Engineer: What is the target, and where does the binder sit?

Analyst: It is a tail terminator protein, possibly just one domain of it. The site is a face of beta strands bordered by loops.

Engineer: The target sequence is MTLNKRIIEALESLGLPVVPWMDTQQYERCLIFNYSALPTGHADDTPAFELYLVQVHYICPSGYNSLTERKAVKRALFQAGFSWPEETPANDSAQKNRGNKQHYVFECQWLEGTDDGADEC

We start from a 67-residue helical minibinder: NKSKEELKIALLKILLETLKRIQKLKIKFIDKYVEGDDDEAEKAYKEVIESEKEFKELVEKVKKLLQ

Predicted structure:
């Protein structure tokens, strides 16, 4: 299963559009995702694996009560096998009363082995 | 070989720092995009693309150094 599909499937139960970061469609409330691979490649005698740094952006109207959905994003990602997400407002956007939108960022990790059992230790 | 392992760790730290910068640029892009600031969003997007190109080149250099 691709990482794109893992992210989309993890988040689809929230009932929000889930789109990749290069899709600039305008949604009132949505989840936007991206990720980057850190190559931690095999040196000599250890299995190869890749560490993905995953970002999920939650966008909602400034007057929306976002707390329940923000908690649901974290739980959904964790239940799908991502590390527990760290949540931050983007550049104080939720605190600066910026336009009509709130923007929260959830950052977590996905460890992908060359097979399925990458050694974490 | 201890010296090779120390080099690998140092190179991985550089790669991680570069990725963290790219992640911050992506946050800036999304932030400016949702604000409707098209000029700043376009600037941030271009910075992401350029930084990702530089990251890919850096990864290839690291692979050659580590074999």
């Amino acid at each position: 299963m691709t990482l794109n599909k893992r992210i989309i499937e993890a988040l689809e139960s929230l009932g929000l559009p889930v789109v990749p970061w290069m899709d600039t469609q305008q949604y009132e409330r949505c989840l936007i995702f991206n990720y980057s691979a850190l190559p931690t490649g095999h040196a000599d005698d250890t299995p190869a694996f890749e560490l993905y740094l995953v970002q999920v952006h939650y966008i909602c109207p400034s007057g929306y009560n976002s707390l329940t959905e923000r908690k649901a994003v974290k739980r959904a990602l964790f239940q799908a096998g991502f590390s527990w997400p760290e949540e931050t407002p983007a550049n104080d956007s939720a605190q600066k009363n910026r336009g009509n939108k709130q923007h929260y960022v959830f950052e977590c990790q996905w460890l992908e082995g060359t097979d399925d059992g990458a050694d974490e230790c | 070989n201890k010296s090779k392992e120390e080099l690998k760790i140092a190179l991985l730290k550089i790669l991680l720092e570069t990725l963290k910068r790219i992640q911050k640029l992506k946050i800036k892009f999304i932030d400016k995009y949702v604000e409707g600031d098209d000029d700043e969003a376009e600037k941030a997007y271009k910075e992401v693309i350029e930084s990702e190109k530089e990251f890919k080149e850096l990864v290839e250099k690291v692979k050659k150094l580590l074999q």

Analyst: Every structure here, and every gain, loss or tie, is computed rather than measured. Each round edits the template, meaning the best binder so far.

Engineer: What does E35→S/V48→S do?

Analyst: It is predicted to impair binding. In the first helix, E35 gives up a salt bridge to target R98. In the second, V48 rests against target W21, which serine only grazes. Either loss could matter.

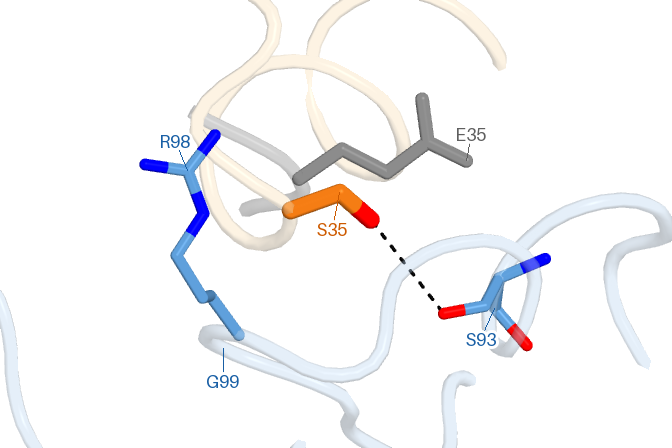
E35→S near target S93, R98 and G99, with the old side chain gray, the new one orange and target residues blue. Throughout, dashed lines are the polar contacts of just the one model drawn; the description keeps to bonds found in a majority of the models.

Engineer: And D31→E/Y45→F?

Analyst: Predicted binding is reduced. The longer acid at 31 trades a salt bridge with target R98 for a hydrogen bond to the target's D92 backbone. F45 still meets target W21, though the missing hydroxyl may count too.

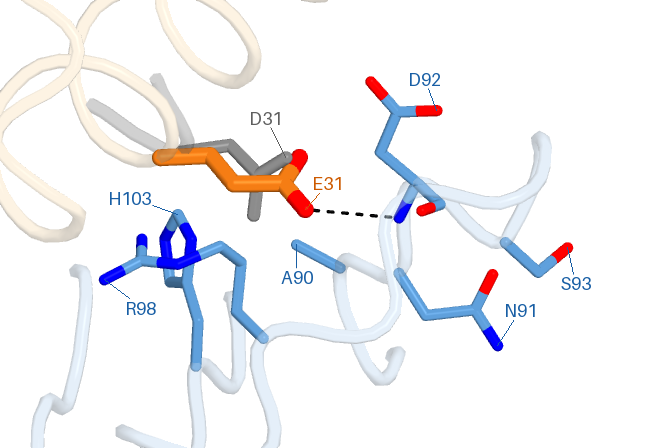
D31→E near target D92 and R98.

Engineer: What about K4→R/Y33→S/E35→N?

Analyst: The calculation favors it, and it becomes the template. Position 4 makes no lasting contact. S33 hydrogen-bonds to target T24, where tyrosine bonded to the backbone and lay against T24 and Q26. N35 leaves target R98 to lie against N100 and bond to the K101 backbone. Those loop contacts may repay the lost salt bridge, though no edit is isolated.

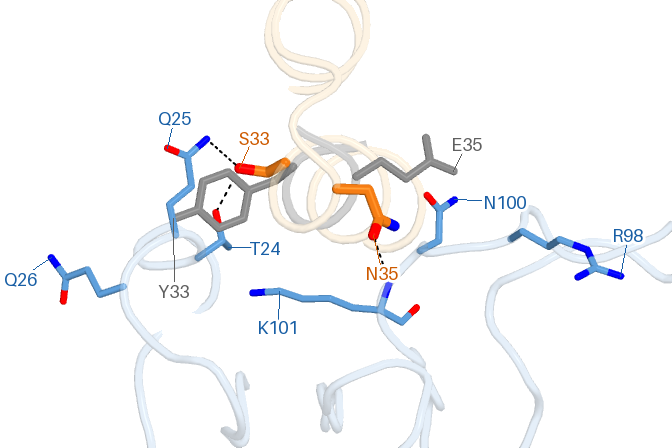
Y33→S/E35→N with target T24, R98, N100 and K101.

Engineer: How does D38→Y/V59→Y fare?

Analyst: Predicted binding is essentially unchanged, so the template stays. Both sit in the second helix. Y38 just brushes target Q26, and Y59 touches target P39 as valine did, so the rings seem to add little.

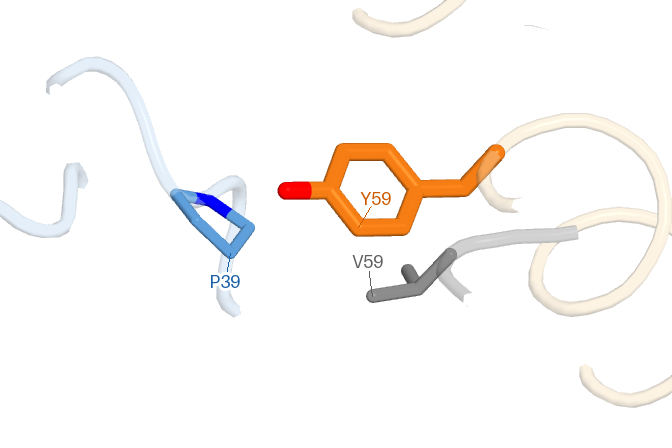
V59→Y beside target P39.

Engineer: And L19→M/K26→N?

Analyst: Predicted affinity decreases. M19 keeps leucine's contacts with target S36, L38 and L53. N26 stays against target W21 and N34, adding a hydrogen bond to W21, but binder I27 loses target Q55 and H57. The helix may sit less snugly on the strands.

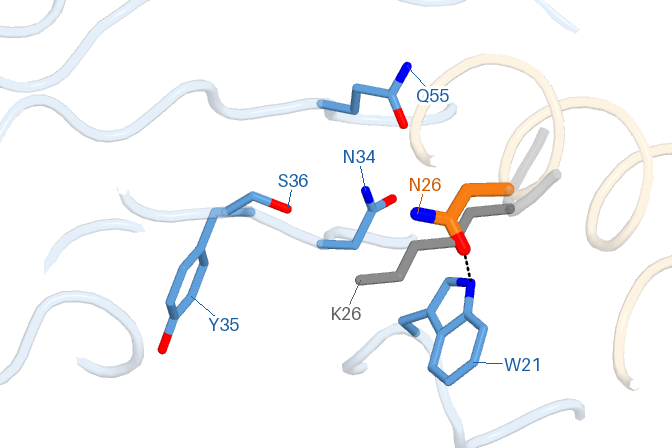
K26→N near target W21 and N34.

Engineer: What happens with L19→F/I30→L/V59→I?

Analyst: It is strongly disfavored by the calculation, with no reliable placement of the binder. L19 and I30 both face the strands, I30 against target I32, H57 and H103, while V59 meets target P39. Shape may matter as much as hydrophobicity, but the culprit is unclear.

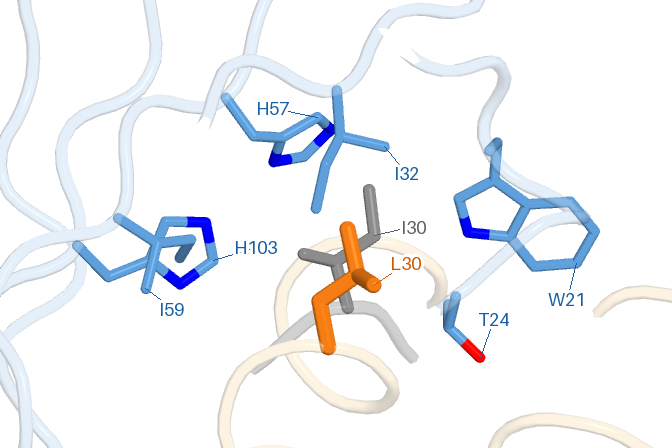
I30→L with target I32, H57 and H103.

Engineer: And L19→Y/K26→H/F29→E/I30→T?

Analyst: Predicted binding is sharply reduced, and the pose is uncertain. The edits alter two strand contacts, at 19 and 30, and two residues against target W21, at 26 and 29. Replacing F29 and I30 with polar residues plausibly removes useful nonpolar surface.

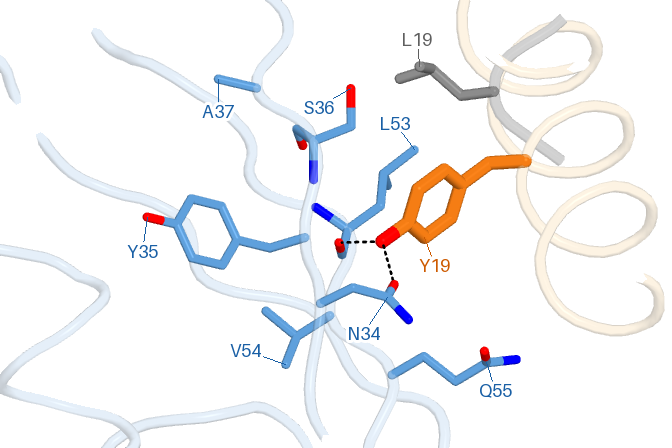
L19→Y near target S36 and L53.

Engineer: What about Q23→E/S33→E/Y45→W/V59→L?

Analyst: It is predicted to destabilize the complex greatly. E23 keeps its contacts with target Q55 but brings a negative charge near target E107, a likely repulsion. E33 moves from target T24 to Q25, W45 keeps target W21 but loses M22, and L59 leaves target P39.

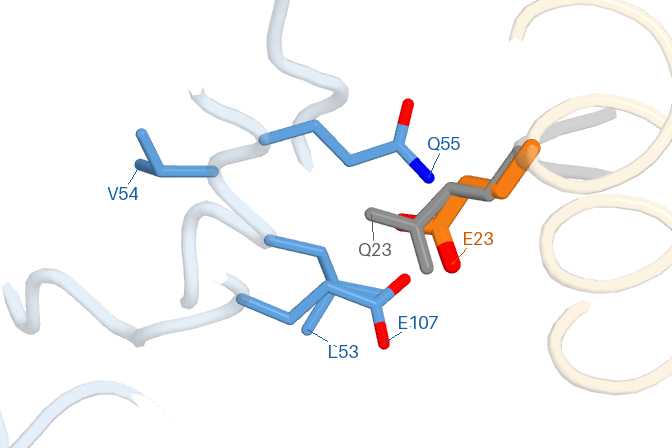
Q23→E with target Q55 and E107.

Engineer: And L16→I/L19→Y/K26→Y?

Analyst: The calculation disfavors it. Position 16 touches only lightly either way, and Y26 keeps target W21 and N34. Y19 gains a hydrogen bond to the target's L53 backbone but loses L38, while binder Q23's backbone lets go of target Q55. The rings may fit less well.

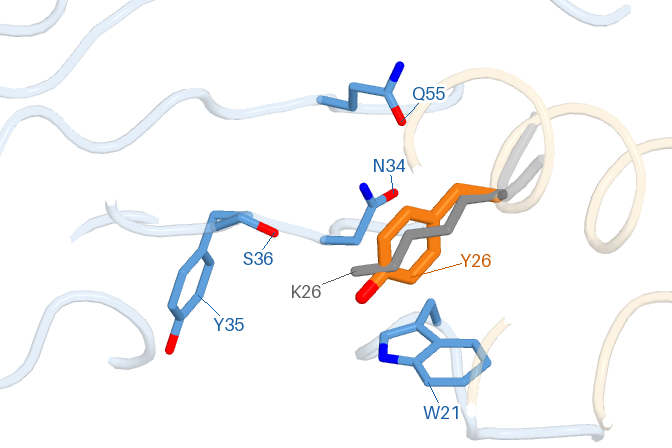
K26→Y beside target W21 and N34.

Engineer: What does I27→T/S33→R do?

Analyst: Predicted affinity increases, and both edits enter the template. I27 lay against target Q55, H57 and V105. Threonine gives up V105, keeps H57 and hydrogen-bonds to Q55, so its hydroxyl may suit this partly polar patch. R33 replaces serine's bond to target T24 with packing, and its backbone bonds to target Q26. Either edit could be responsible.

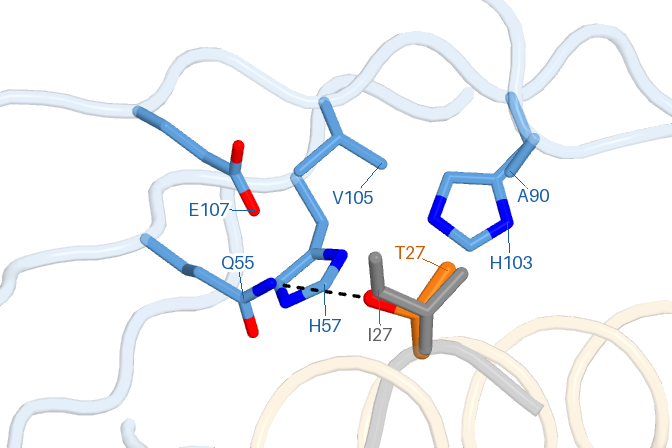
I27→T with target Q55, H57 and V105.

Engineer: And K24→R/K26→Q?

Analyst: Predicted binding is about level, so neither is kept. Position 24 stays clear of the target. Q26 retains target W21 and N34 and adds a hydrogen bond to N34. That may be offset by bonds lost from binder Q23 to target Q55 and from binder D31 to target N91.

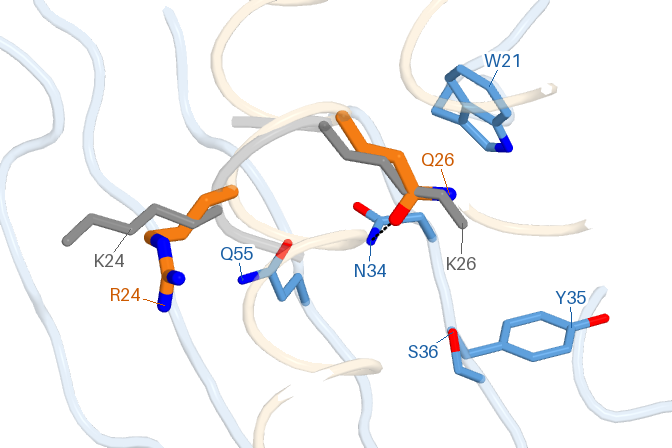
K24→R/K26→Q with target W21 and N34.

Engineer: What about Q23→W/K26→Y/V34→D?

Analyst: It is predicted to impair binding severely, leaving no trustworthy pose. Tryptophan lacks the amide with which Q23 bonds to the target's L53 backbone, Y26 adds bulk beside target W21, and D34 puts a charge where valine met the nonpolar target I59. Any of these could contribute.

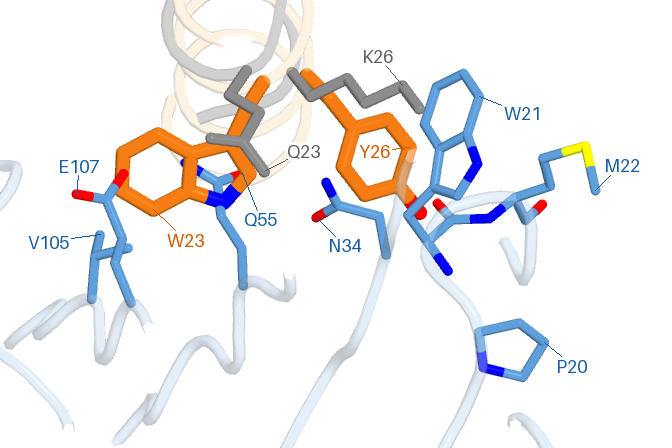
Q23→W/K26→Y laid onto the earlier design's pose, near target W21, N34 and Q55.

Engineer: And I9→E/R21→K/K24→R/R33→K?

Analyst: Predicted affinity holds roughly steady, and the template stands. Positions 9, 21 and 24 make no persistent contact. K33 still lies against target T24 without the backbone bond to target Q26, suggesting that bond is dispensable.

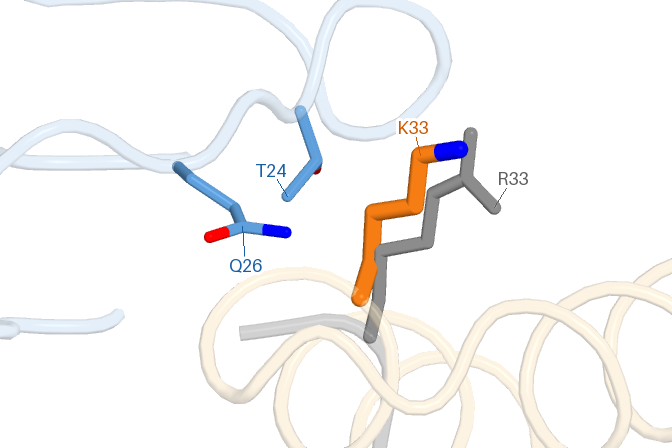
R33→K beside target T24 and Q26.

Engineer: How does L19→F/Q23→Y/I30→S fare?

Analyst: Predicted affinity drops steeply, and no dependable pose emerges. All three face the strands. Rings might crowd the area around target L53 and Q55, while serine would cover little of target I32, H57 and H103.

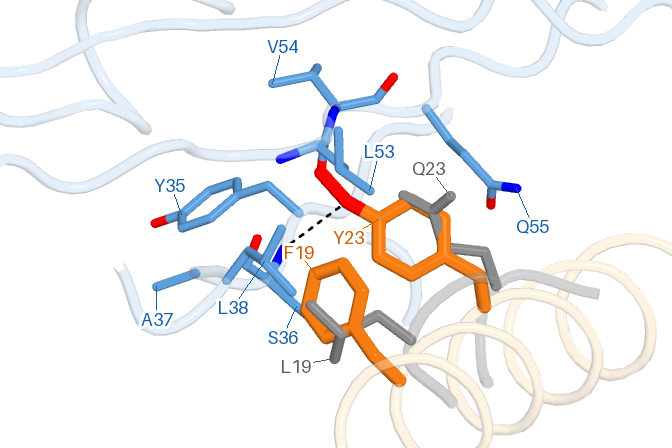
L19→F/Q23→Y with target S36, L38, L53 and Q55.

Engineer: And K13→M/T18→S/K26→Q/F29→Y?

Analyst: It is predicted to stabilize the complex and becomes the template. Positions 13 and 18 stay off the target. Q26 again bonds to target N34, Y29 meets target W21 as phenylalanine did, and binder Y45 gains target M22, while binder Q23's backbone releases target Q55. Since K26→Q appeared in a neutral round with similar contacts, these don't readily explain the gain.

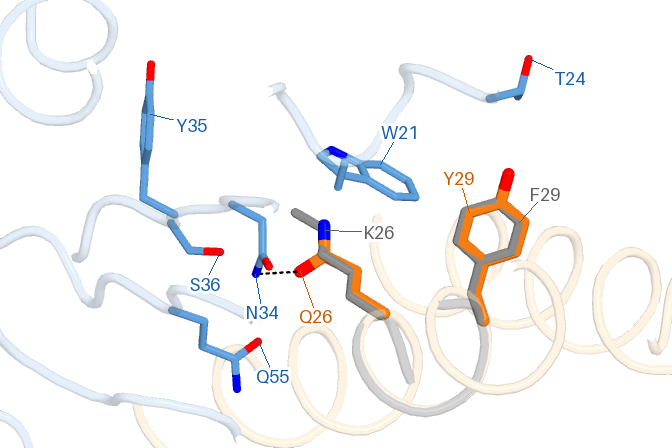
K26→Q/F29→Y near target W21 and N34.

Engineer: What happens with L16→P/I30→K/Y45→F?

Analyst: The calculation heavily disfavors it and cannot place the binder with confidence. Proline probably distorts the helix where L16 meets target L53. Lysine brings a charge to I30's seat against target I32, H57 and H103, and F45 removes a hydroxyl near target W21 and M22.

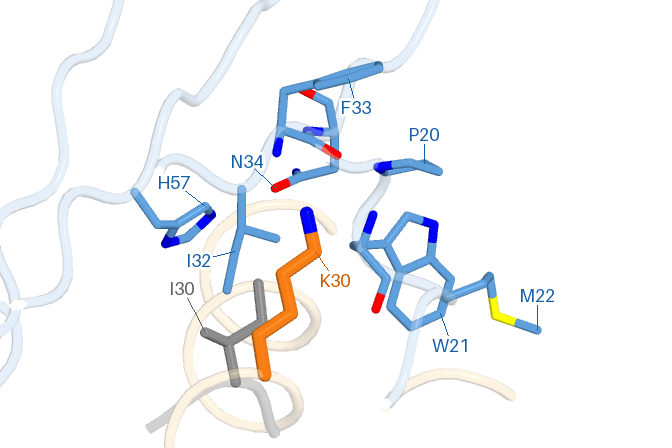
I30→K laid onto the earlier design's pose, near target I32 and H57.

Engineer: And Q23→D/Y29→L/D31→E?

Analyst: Predicted binding is greatly reduced. D23 loses the bond to the target's L53 backbone and, like glutamate earlier, sits near target E107, again suggesting repulsion. L29 keeps target W21, and E31 adds target N100 to its bonds with N91 and H103. However, binder Q26 slips off target W21, and binder R33 off target D23 and T24.

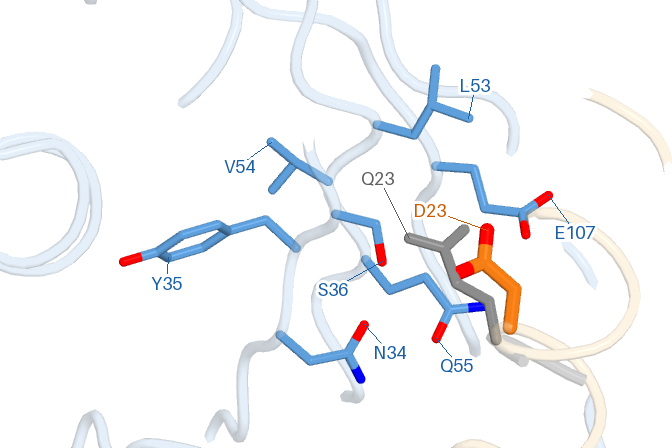
Q23→D with target L53, Q55 and E107.

Engineer: What about Q26→D/R33→E/E52→N?

Analyst: A large decrease in affinity is predicted. D26 keeps target W21 but loses N34. E33 abandons arginine's contacts with target D23, T24 and Q26, perhaps because an acid suits that D23-bearing loop poorly. N52 loses only a faint touch on target W21.

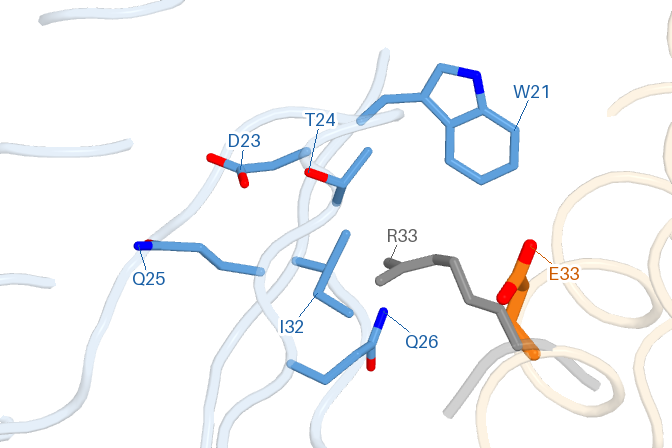
R33→E beside target D23, T24 and Q26.

Engineer: And Q23→S/Y45→R?

Analyst: The pair is predicted to impair binding. S23 still touches target Q55, and its backbone bonds there, but it seems too short to reach the target's L53 backbone. R45 gives up tyrosine's contacts with target W21 and M22.

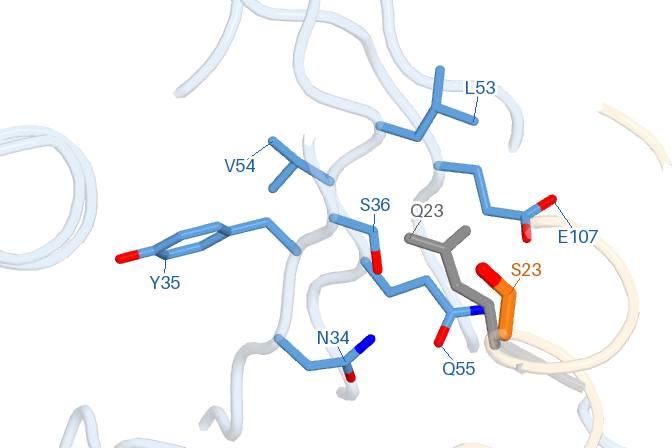
Q23→S near target L53 and Q55.

Engineer: Which design comes out best?

Analyst: The one carrying K4→R/K13→M/T18→S/K26→Q/I27→T/F29→Y/Y33→R/E35→N. Its predicted binding is greatly improved over the start, and its modelled interface is confident.

Its sequence is NKSREELKIALLMILLESLKRIQKLQTKYIDKRVNGDDDEAEKAYKEVIESEKEFKELVEKVKKLLQ

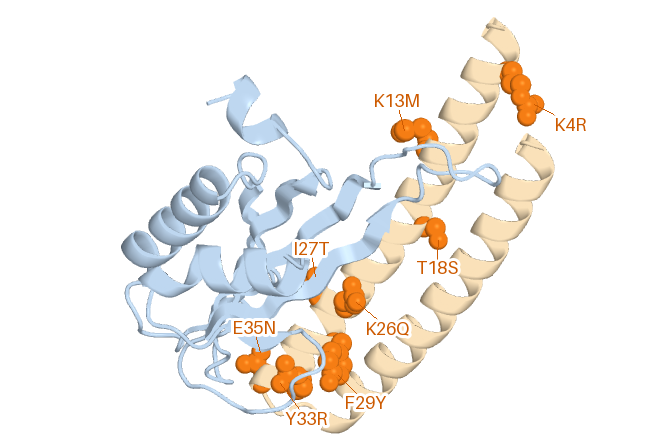
The whole final complex, with the target pale blue, the binder pale orange and side chains that differ from the start as orange spheres.

Engineer: So what does this target want from a binder?

Analyst: The predictions favor a helix laid across the strands with aliphatic anchors: L19 on target S36, L38 and L53, I30 on target I32, H57 and H103, and V34 on target I59. Between them they favor neutral hydrogen bonders: Q23 for the target's L53 backbone, T27 for target Q55, and glutamine at 26 for target N34, though lysine does about as well there.

At the loops, the favored design surrounds target W21 with Y29, Y45 and V48. It sets a long basic residue at 33 against target T24, D31 against target N91 and H103, and N35 against target N100 and K101.

Because edits came in groups, individual effects remain inferences. Still, the predictions argue against acids at 23 near target E107, acids at 33, rings at 19 or 23, replacing I30, and stripping the packing around target W21.